The antibody Fv described here covered one face of a bacterial heavy metal transporter, or possibly of one domain of it. The surface consisted of a helix, the cysteine-bearing loop leading into it, and an adjacent strand and helix end.

Target sequence: MVTFEVKGMTCGHCAGLITKALKDLDSAAKVTIDIEQHLVSVVPIEATVEELQEAIVEAGYTQMPMV

Starting Fv: VH: QVQLQETGGGLVQPGGSMKISCVTSGFTEDSLFMSWVRQSPGKGLEWVAEIWYVDISETTYYAPSVKGRFTVSRDDSQNMVYLQMNNLRAEDTGIYYCAQWDDDIAVSAYWGQGTTVTVSS VL: DIVLTQTPLTLPVSPGQRATISCRASQSVEQGKYSLLNWYQQKPGQPPKLLVHAASNLVSGVPARFSGSGSGTDFTLTIHPVEPEDFATYYCQQESGIPATFGGGTKLEIK

Modelled complex:
Amino acid sequence: MVTFEVKGMTCGHCAGLITKALKDLDSAAKVTIDIEQHLVSVVPIEATVEELQEAIVEAGYTQMPMV
Amino acid sequence: QVQLQETGGGLVQPGGSMKISCVTSGFTEDSLFMSWVRQSPGKGLEWVAEIWYVDISETTYYAPSVKGRFTVSRDDSQNMVYLQMNNLRAEDTGIYYCAQWDDDIAVSAYWGQGTTVTVSS
Amino acid sequence: DIVLTQTPLTLPVSPGQRATISCRASQSVEQGKYSLLNWYQQKPGQPPKLLVHAASNLVSGVPARFSGSGSGTDFTLTIHPVEPEDFATYYCQQESGIPATFGGGTKLEIK
């Protein structure tokens, strides 16, 4: 499981766009959203961490991996 | 192609409770983004509540005016989303729409016909 | 809350003319590469119908006489030429902030 902080994810629409970008990349991935904490957690099946980061950036958001 | 139908509206006294429902043909095993929006002569269109279901994650959001009184829930087996409304007030009177997000354009594109909730003595 | 102010409140026009409806947001509705500003049409006894999403993208099946423009806080819906079926109320909506909010509406009326 990989977790990203996405400070620009402040609304339901934002969370929806990020979720769509991740599912488009890795359709079997499991995505968990916490808007209050600005966290996106992903359990990828096929995608690498770098590919997940790029998908979030392509959706128009800045992300920071959590340790 | 998504079709929505609200049911369960009616007359209720102030302080009372009511549960309204939305059936949707767009309900999928993996995801659902749906909002409740109400419309009244005094306040126009007002977002009320939102439910996101992605995989095993469910997140709900409420407008400040209804938080603590309204609860959104879902039933996957019946393709239903519910709005439980407690401690109702006169200002909750209106037409309640369910609206579903279109994944391709990322916006609430599908709307039901609405169900009327009247809170009056 | 992001407040959306629509002008005018009522817009009388004749069929064949241009109608221009303004929506001003109290703060920017930009999110990433998107302007999270939508336009809806509503006729009496009907739910809102989406016309434009992300400021300028026409929904499939919406006539080309509708167009949206703008960015940041200032947005416009234009109808040209106005047809008889276009007399309705128009709402802008933002989904950038929580909660999502609607403008107060602009009623397009026959002159």
């Amino acid at each position: 499981m990989v977790t990203f902080e996405v400070k620009g994810m402040t609304c339901g629409h934002c969370a929806g766009l990020i979720t769509k970008a991740l599912k488009d990349l890795d359709s079997a991935a499991k995505v968990t959203i916490d808007i209050e904490q600005h966290l996106v957690s992903v359990v990828p099946i096929e995608a690498t961490v770098e590919e997940l980061q790029e998908a979030i950036v392509e959706a128009g958001y800045t992300q920071m991996p959590m340790v | 192609q998504v079709q929505l139908q609200e049911t369960g509206g009616g007359l209720v006294q102030p302080g009372g409770s009511m549960k309204i429902s939305c059936v949707t043909s767009g309900f999928t095993e993996d995801s659902l983004f749906m909002s409740w929006v109400r419309q009244s002569p005094g306040k126009g269109l007002e977002w009320v509540a939102e439910i996101w279901y992605v995989d095993i994650s469910e997140t709900t959001y409420y407008a400040p005016s209804v938080k603590g009184r309204f609860t959104v829930s879902r039933d996957d087996s019946q393709n239903m989303v519910y709005l439980q409304m407690n401690n109702l007030r006169a200002e909750d009177t209106g037409i309640y729409y369910c609206a579903q997000w279109d994944d391709d354009i990322a916006v609430s594109a599908y709307w039901g016909q609405g169900t009327t909730v009247t809170v009056s003595s | 809350d992001i407040v959306l102010t629509q002008t005018p409140l009522t817009l009388p026009v004749s069929p064949g003319q241009r109608a221009t409806i303004s929506c001003r947001a109290s703060q920017s509705v930009e999110q990433g590469k998107y302007s999270l500003l939508n336009w809806y049409q509503q006729k009496p006894g009907q739910p809102p119908k989406l016309l434009v999403h992300a400021a300028s993208n026409l929904v499939s099946g919406v006539p080309a006489r509708f167009s949206g423009s703008g960015s940041g806080t200032d947005f416009t819906l234009t109808i040209h030429p106005v047809e008889p079926e276009d007399f309705a109320t128009y709402y802008c909506q933002q989904e950038s902030g929580i909660p999502a909010t609607f403008g107060g509406g602009t009623k397009l009326e026959i002159k």

Structures and effects on binding alike were a model's predictions, plausible at best, and none was measured. Residues are numbered sequentially along each chain, not by an antibody scheme. Antibody residues are marked VH or VL, and unmarked residues belong to the target. Each variant was compared with the parent sequence, the best design up to that point.

Given leucine in place of VH Glu50 and tyrosine in place of VH Ser57, the model expected diminished binding. Neither the starting Fv nor this variant settled into a reliable pose, so contacts could not explain the decline.

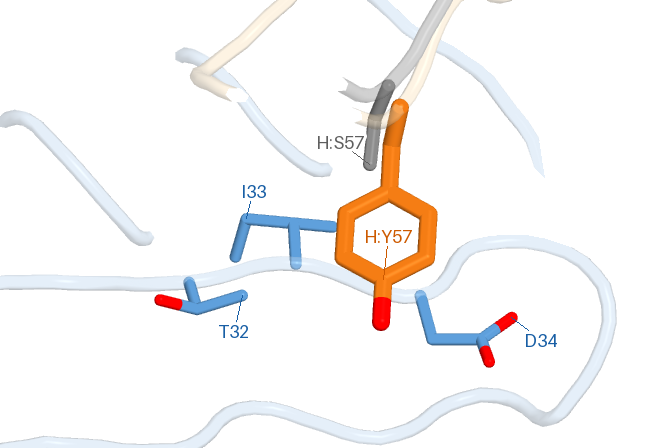
Tyrosine in place of VH Ser57 near Thr32, Ile33 and Asp34, with the old binder laid onto the new pose (old side chain gray, new one orange, target blue). In every panel, a dashed line is a polar contact in that particular model; the text counts only contacts that most of the models share.

A variant with proline in place of VH Asp104 and arginine in place of VL Ser96 was predicted to bind on par with the parent sequence. Its placement was again uncertain, and the mutations were not kept.

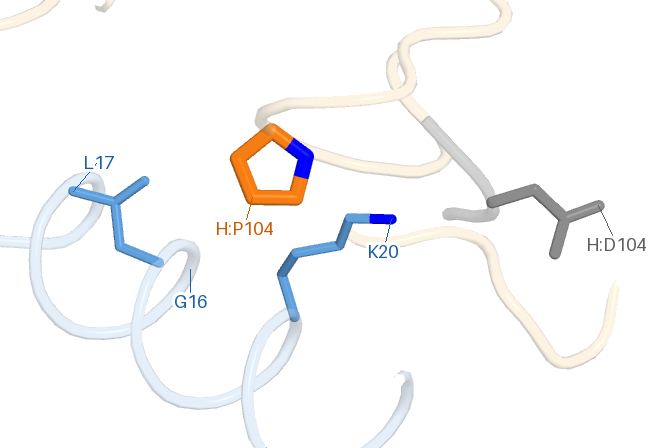
Proline in place of VH Asp104 near Gly16, Leu17 and Lys20, with the old binder laid onto the new pose.

Engineered into the parent sequence, phenylalanine in place of VH Ala106 and arginine in place of VL Gln31 tightened predicted binding. A defined pose emerged. The phenylalanine, in CDR-H3, lay against His13, Gly16, Leu17 and Lys20, where the lack of a side chain at Gly16 plausibly left room for a ring on the helix. The arginine, in CDR-L1, hydrogen-bonded to Thr10 and touched Cys14. Their contributions could not be separated, and both were carried forward.

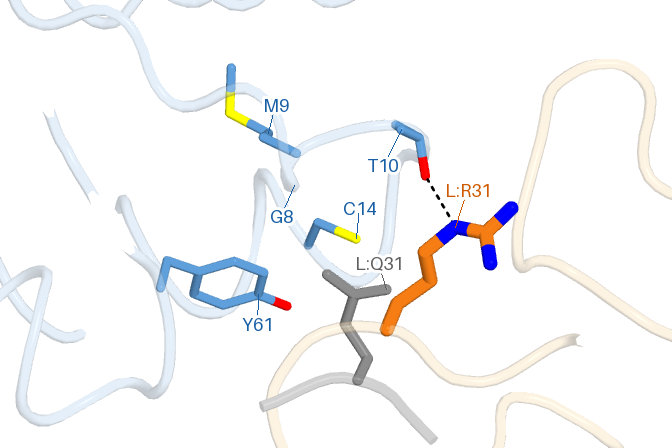
Arginine in place of VL Gln31, with Gly8, Thr10, Cys14 and Tyr61.

With tyrosine in place of VH Ser57 and proline in place of VH Phe106, expected binding fell sharply. The serine had hydrogen-bonded to Thr32 and the phenylalanine had covered the helix, whereas the variant had no dependable pose. Proline offers neither a broad ring face nor a backbone NH, although the tyrosine may also have contributed.

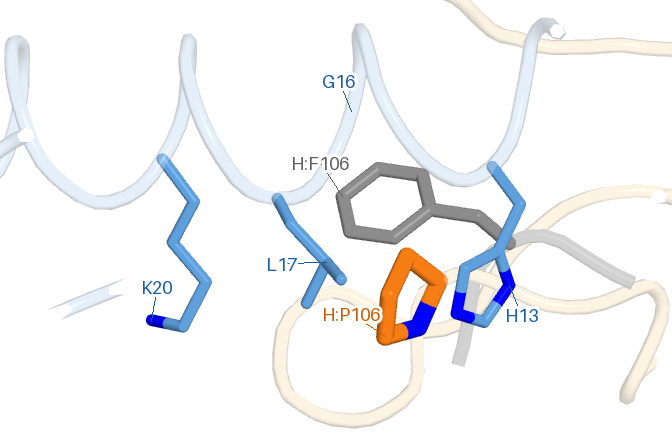
Proline in place of VH Phe106, with His13, Gly16, Leu17 and Lys20.

For the variant with isoleucine in place of VH Thr59 and serine in place of VL Arg31, computed binding matched that of the parent sequence. The isoleucine rested on Ile33, which the threonine had only grazed. The serine exchanged the arginine's contacts for hydrogen bonds to Tyr61 and the Gly8 backbone, suggesting that this loop offered alternative polar partners. Neither mutation was retained.

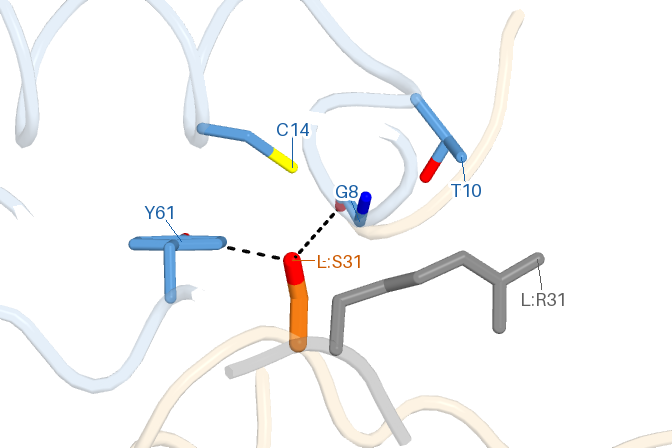
Serine in place of VL Arg31, with Gly8, Thr10, Cys14 and Tyr61.

Introducing tryptophan in place of VH Ser57 and leucine in place of VL Ile98 loosened predicted binding. The old residues had contacted Thr32 and Ile35, respectively, but the variant could not be placed with confidence. Every variant with an aromatic residue at VH 57 had now fared worse, hinting at limited room beside the strand, though each carried a second mutation.

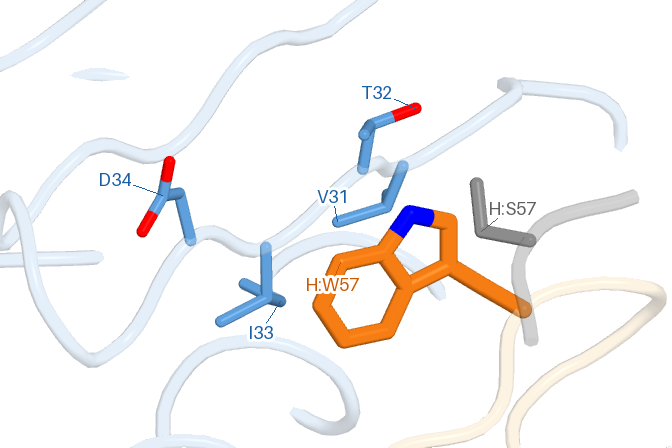
Tryptophan in place of VH Ser57, with Val31, Thr32, Ile33 and Asp34.

Given tyrosine in place of VL Ile98 alone, the model expected improved binding. The isoleucine, in CDR-L3, had touched only Ile35. The tyrosine kept that contact, reached Cys11 and hydrogen-bonded to the Gly12 backbone, so a longer side chain with a polar tip apparently suited the start of the helix. In CDR-L1, VL Lys33 and VL Tyr34 gained hydrogen bonds to the backbone of Gly60 and Ala59, respectively, while the lysine lost one to Glu58. This variant became the parent sequence.

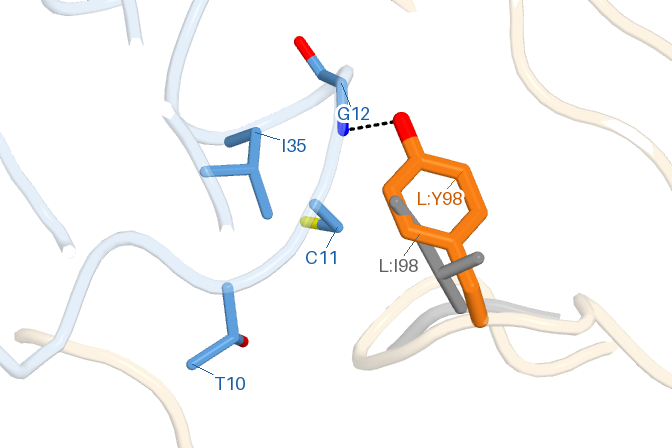
Tyrosine in place of VL Ile98, with Thr10, Cys11, Gly12 and Ile35.

A variant with leucine in place of VH Asp55 and valine in place of VL Leu36 was predicted to bind far more weakly. The aspartate, in CDR-H2, had formed a salt bridge with Lys23 and a hydrogen bond to the Val31 backbone. Leucine could make neither and kept only the contact with Lys30, while VH Phe33 and VH Val54 lost their hold on the helix. The valine at VL 36 still touched His13, so the missing carboxylate seemed the likelier cause.

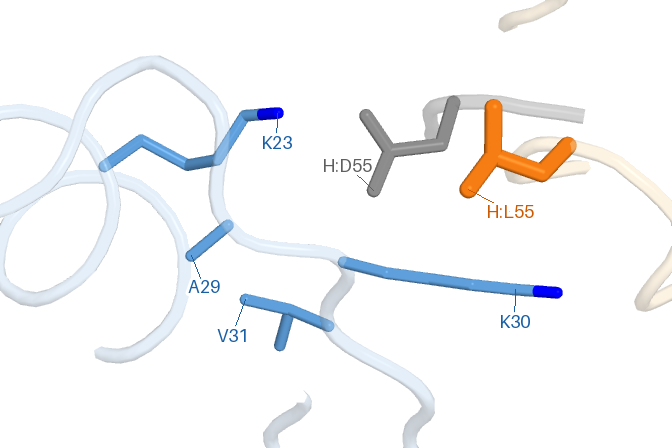
Leucine in place of VH Asp55, with Lys23, Ala29, Lys30 and Val31.

Placed in the parent sequence, tyrosine in place of VH Trp101 and phenylalanine in place of VL Leu36 weakened modelled binding. Contact at VH 101 moved from Gly12 to His13, and the phenylalanine added Leu17 to the leucine's contact with His13. However, the backbone hydrogen bonds from VH Ile105 to His13 and from VL Lys33 to Gly60 disappeared. Two new rings beside His13 may have shifted the loops, and a new salt bridge from VL Lys33 to Glu58 did not compensate.

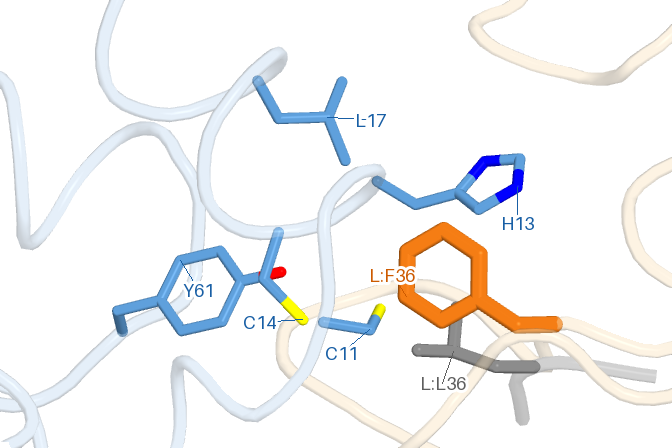
Phenylalanine in place of VL Leu36, with His13, Cys14, Leu17 and Tyr61.

With asparagine in place of VL Arg31 and arginine in place of VL Gly32, expected binding was essentially unaltered. The asparagine hydrogen-bonded to Tyr61 instead of Thr10. The new arginine lay against Gly60 and Thr62, and took over the backbone bond to Gly60 from VL Lys33. Gains and losses around this loop appeared to balance, and the parent sequence stood.

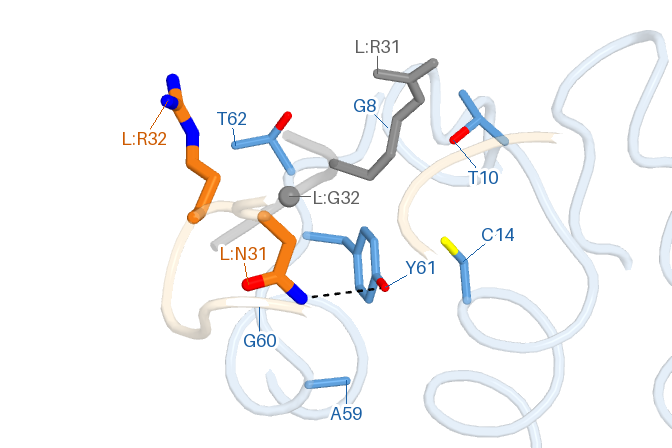
Asparagine and arginine in place of VL Arg31 and VL Gly32, with Thr10, Gly60, Tyr61 and Thr62.

The variant with aspartate in place of VH Ile56 and alanine in place of VH Ser108 was computed to bind more strongly. Neither old residue had made a lasting contact, nor did the alanine. The aspartate formed a salt bridge with Lys30, extending the acidic edge of CDR-H2 opposite the target's lysines. This was the probable source of the gain, although an indirect effect of the alanine was not excluded. Both mutations were carried forward.

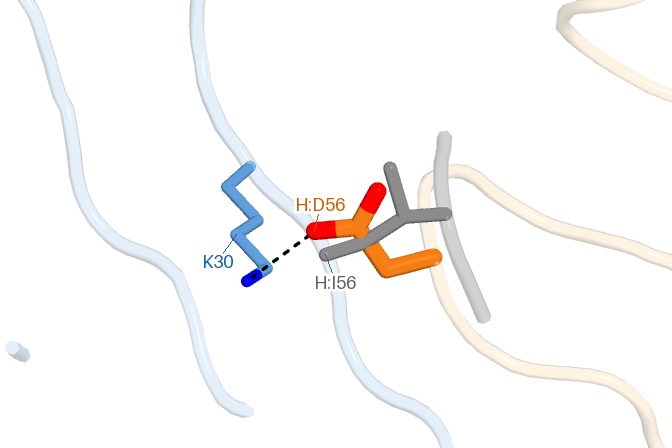
Aspartate in place of VH Ile56, with Lys30.

Engineered into this parent sequence, proline in place of VH Asp56 and aspartate in place of VL Glu95 greatly loosened predicted binding. The proline made no stable contact, and the salt bridge to Lys30 was lost along with that from VH Asp55 to Lys23. Proline may have distorted CDR-H2 as well as removing a charge. The shorter acid at VL 95 still touched His13, leaving its share unclear.

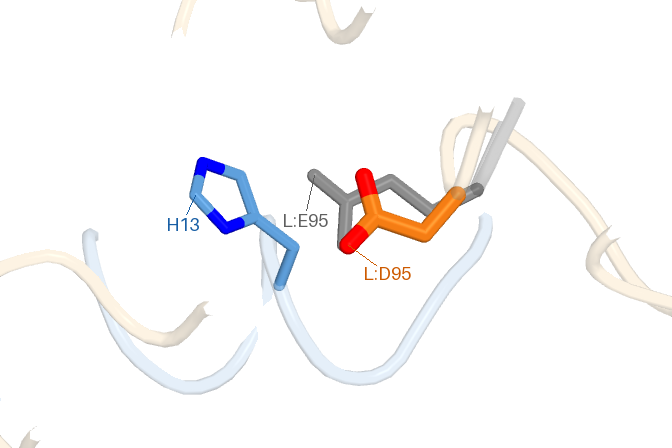
Aspartate in place of VL Glu95, with His13.

Given lysine in place of VH Phe33 and asparagine in place of VH Asp104, the model expected much diminished binding. The phenylalanine had rested on Gly16 and the aspartate had paired with Lys20, and neither replacement held a contact. Both mutations made the Fv more positive opposite a lysine-bearing helix, which probably compounded the loss of the ring.

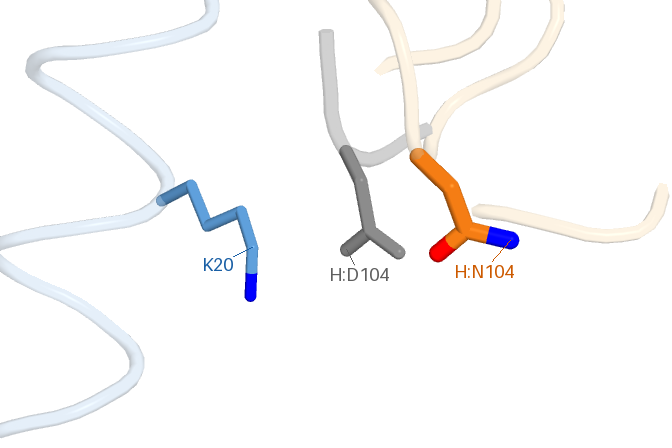
Asparagine in place of VH Asp104, with Lys20.

For the variant with phenylalanine in place of VL Leu36 and tyrosine in place of VL Ala100, predicted binding was weaker. The phenylalanine reached Cys14 and Leu17 as well as His13, and the tyrosine touched Cys11 and His13, where alanine had made no steady contact. Yet VH Ile105 again lost its backbone bond to His13. As with the earlier phenylalanine here, extra bulk may have crowded the histidine.

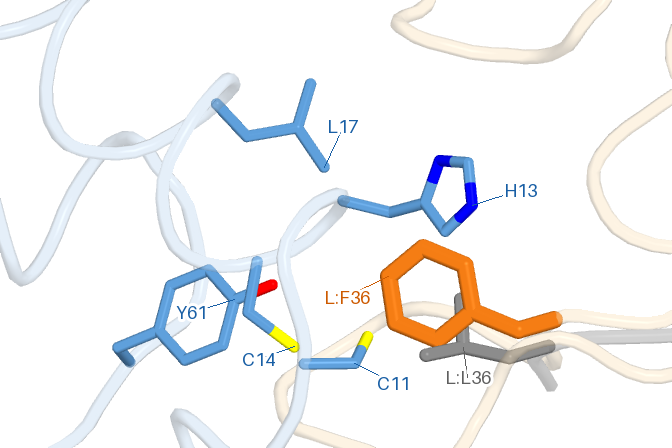
Phenylalanine in place of VL Leu36, with Cys11, His13, Cys14 and Leu17.

Introducing aspartate in place of VL Glu95 and alanine in place of VL Ser96 reduced modelled binding. VL 95 still touched His13 and VL 96 kept its backbone hydrogen bond to Thr10, so local contacts did not explain the result. The effect may have been indirect, since VL Lys33 lost its bond to Gly60 and VL Tyr34 its packing against Ala59 and Tyr61.

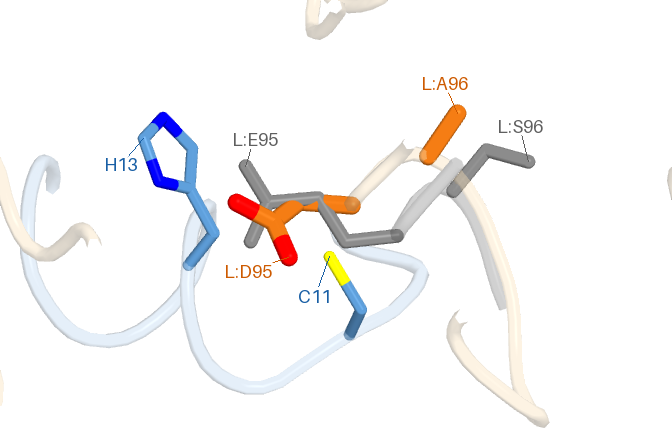
Aspartate and alanine in place of VL Glu95 and VL Ser96, with Cys11 and His13.

The best design overall carried VH Asp56, VH Phe106, VH Ala108, VL Arg31 and VL Tyr98. It was predicted to bind far better than the starting Fv, with moderate confidence in the interface.

Final Fv: VH: QVQLQETGGGLVQPGGSMKISCVTSGFTEDSLFMSWVRQSPGKGLEWVAEIWYVDDSETTYYAPSVKGRFTVSRDDSQNMVYLQMNNLRAEDTGIYYCAQWDDDIFVAAYWGQGTTVTVSS VL: DIVLTQTPLTLPVSPGQRATISCRASQSVERGKYSLLNWYQQKPGQPPKLLVHAASNLVSGVPARFSGSGSGTDFTLTIHPVEPEDFATYYCQQESGYPATFGGGTKLEIK

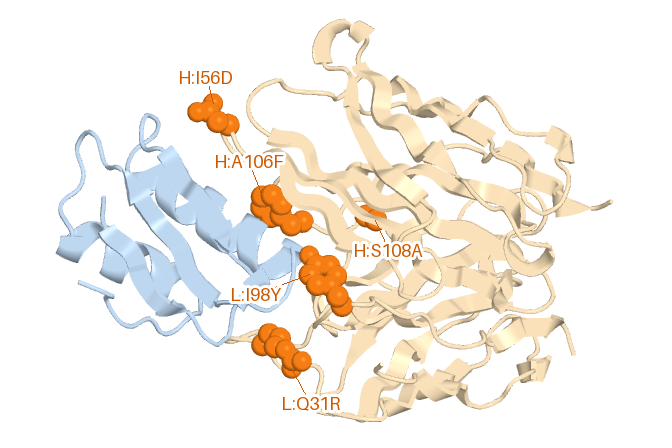
The final complex, with the target pale blue, the Fv pale orange and side chains differing from the start as orange spheres.

Overall, the predictions favored aromatic rings against the small helix residues Gly12, Ala15 and Gly16, supplied by VH Phe33, VH Trp52, VH Trp101 and VH Phe106. They also favored acids at VH 104, 55 and 56, opposite Lys20, Lys23 and Lys30, respectively. Tyrosine at VL 98, combining packing on Cys11 with a hydrogen bond to the Gly12 backbone, was the only gain traced to a single mutation. VL Tyr34 covered Leu17, Ala59 and Tyr61, while VL 31 accepted several polar side chains. Although tested only in pairs, the changes to avoid appeared to be removal of those acids from the established interface, proline at VH 56 or 106, aromatic residues at VH 57, added bulk around His13, and shortening of VL Glu95.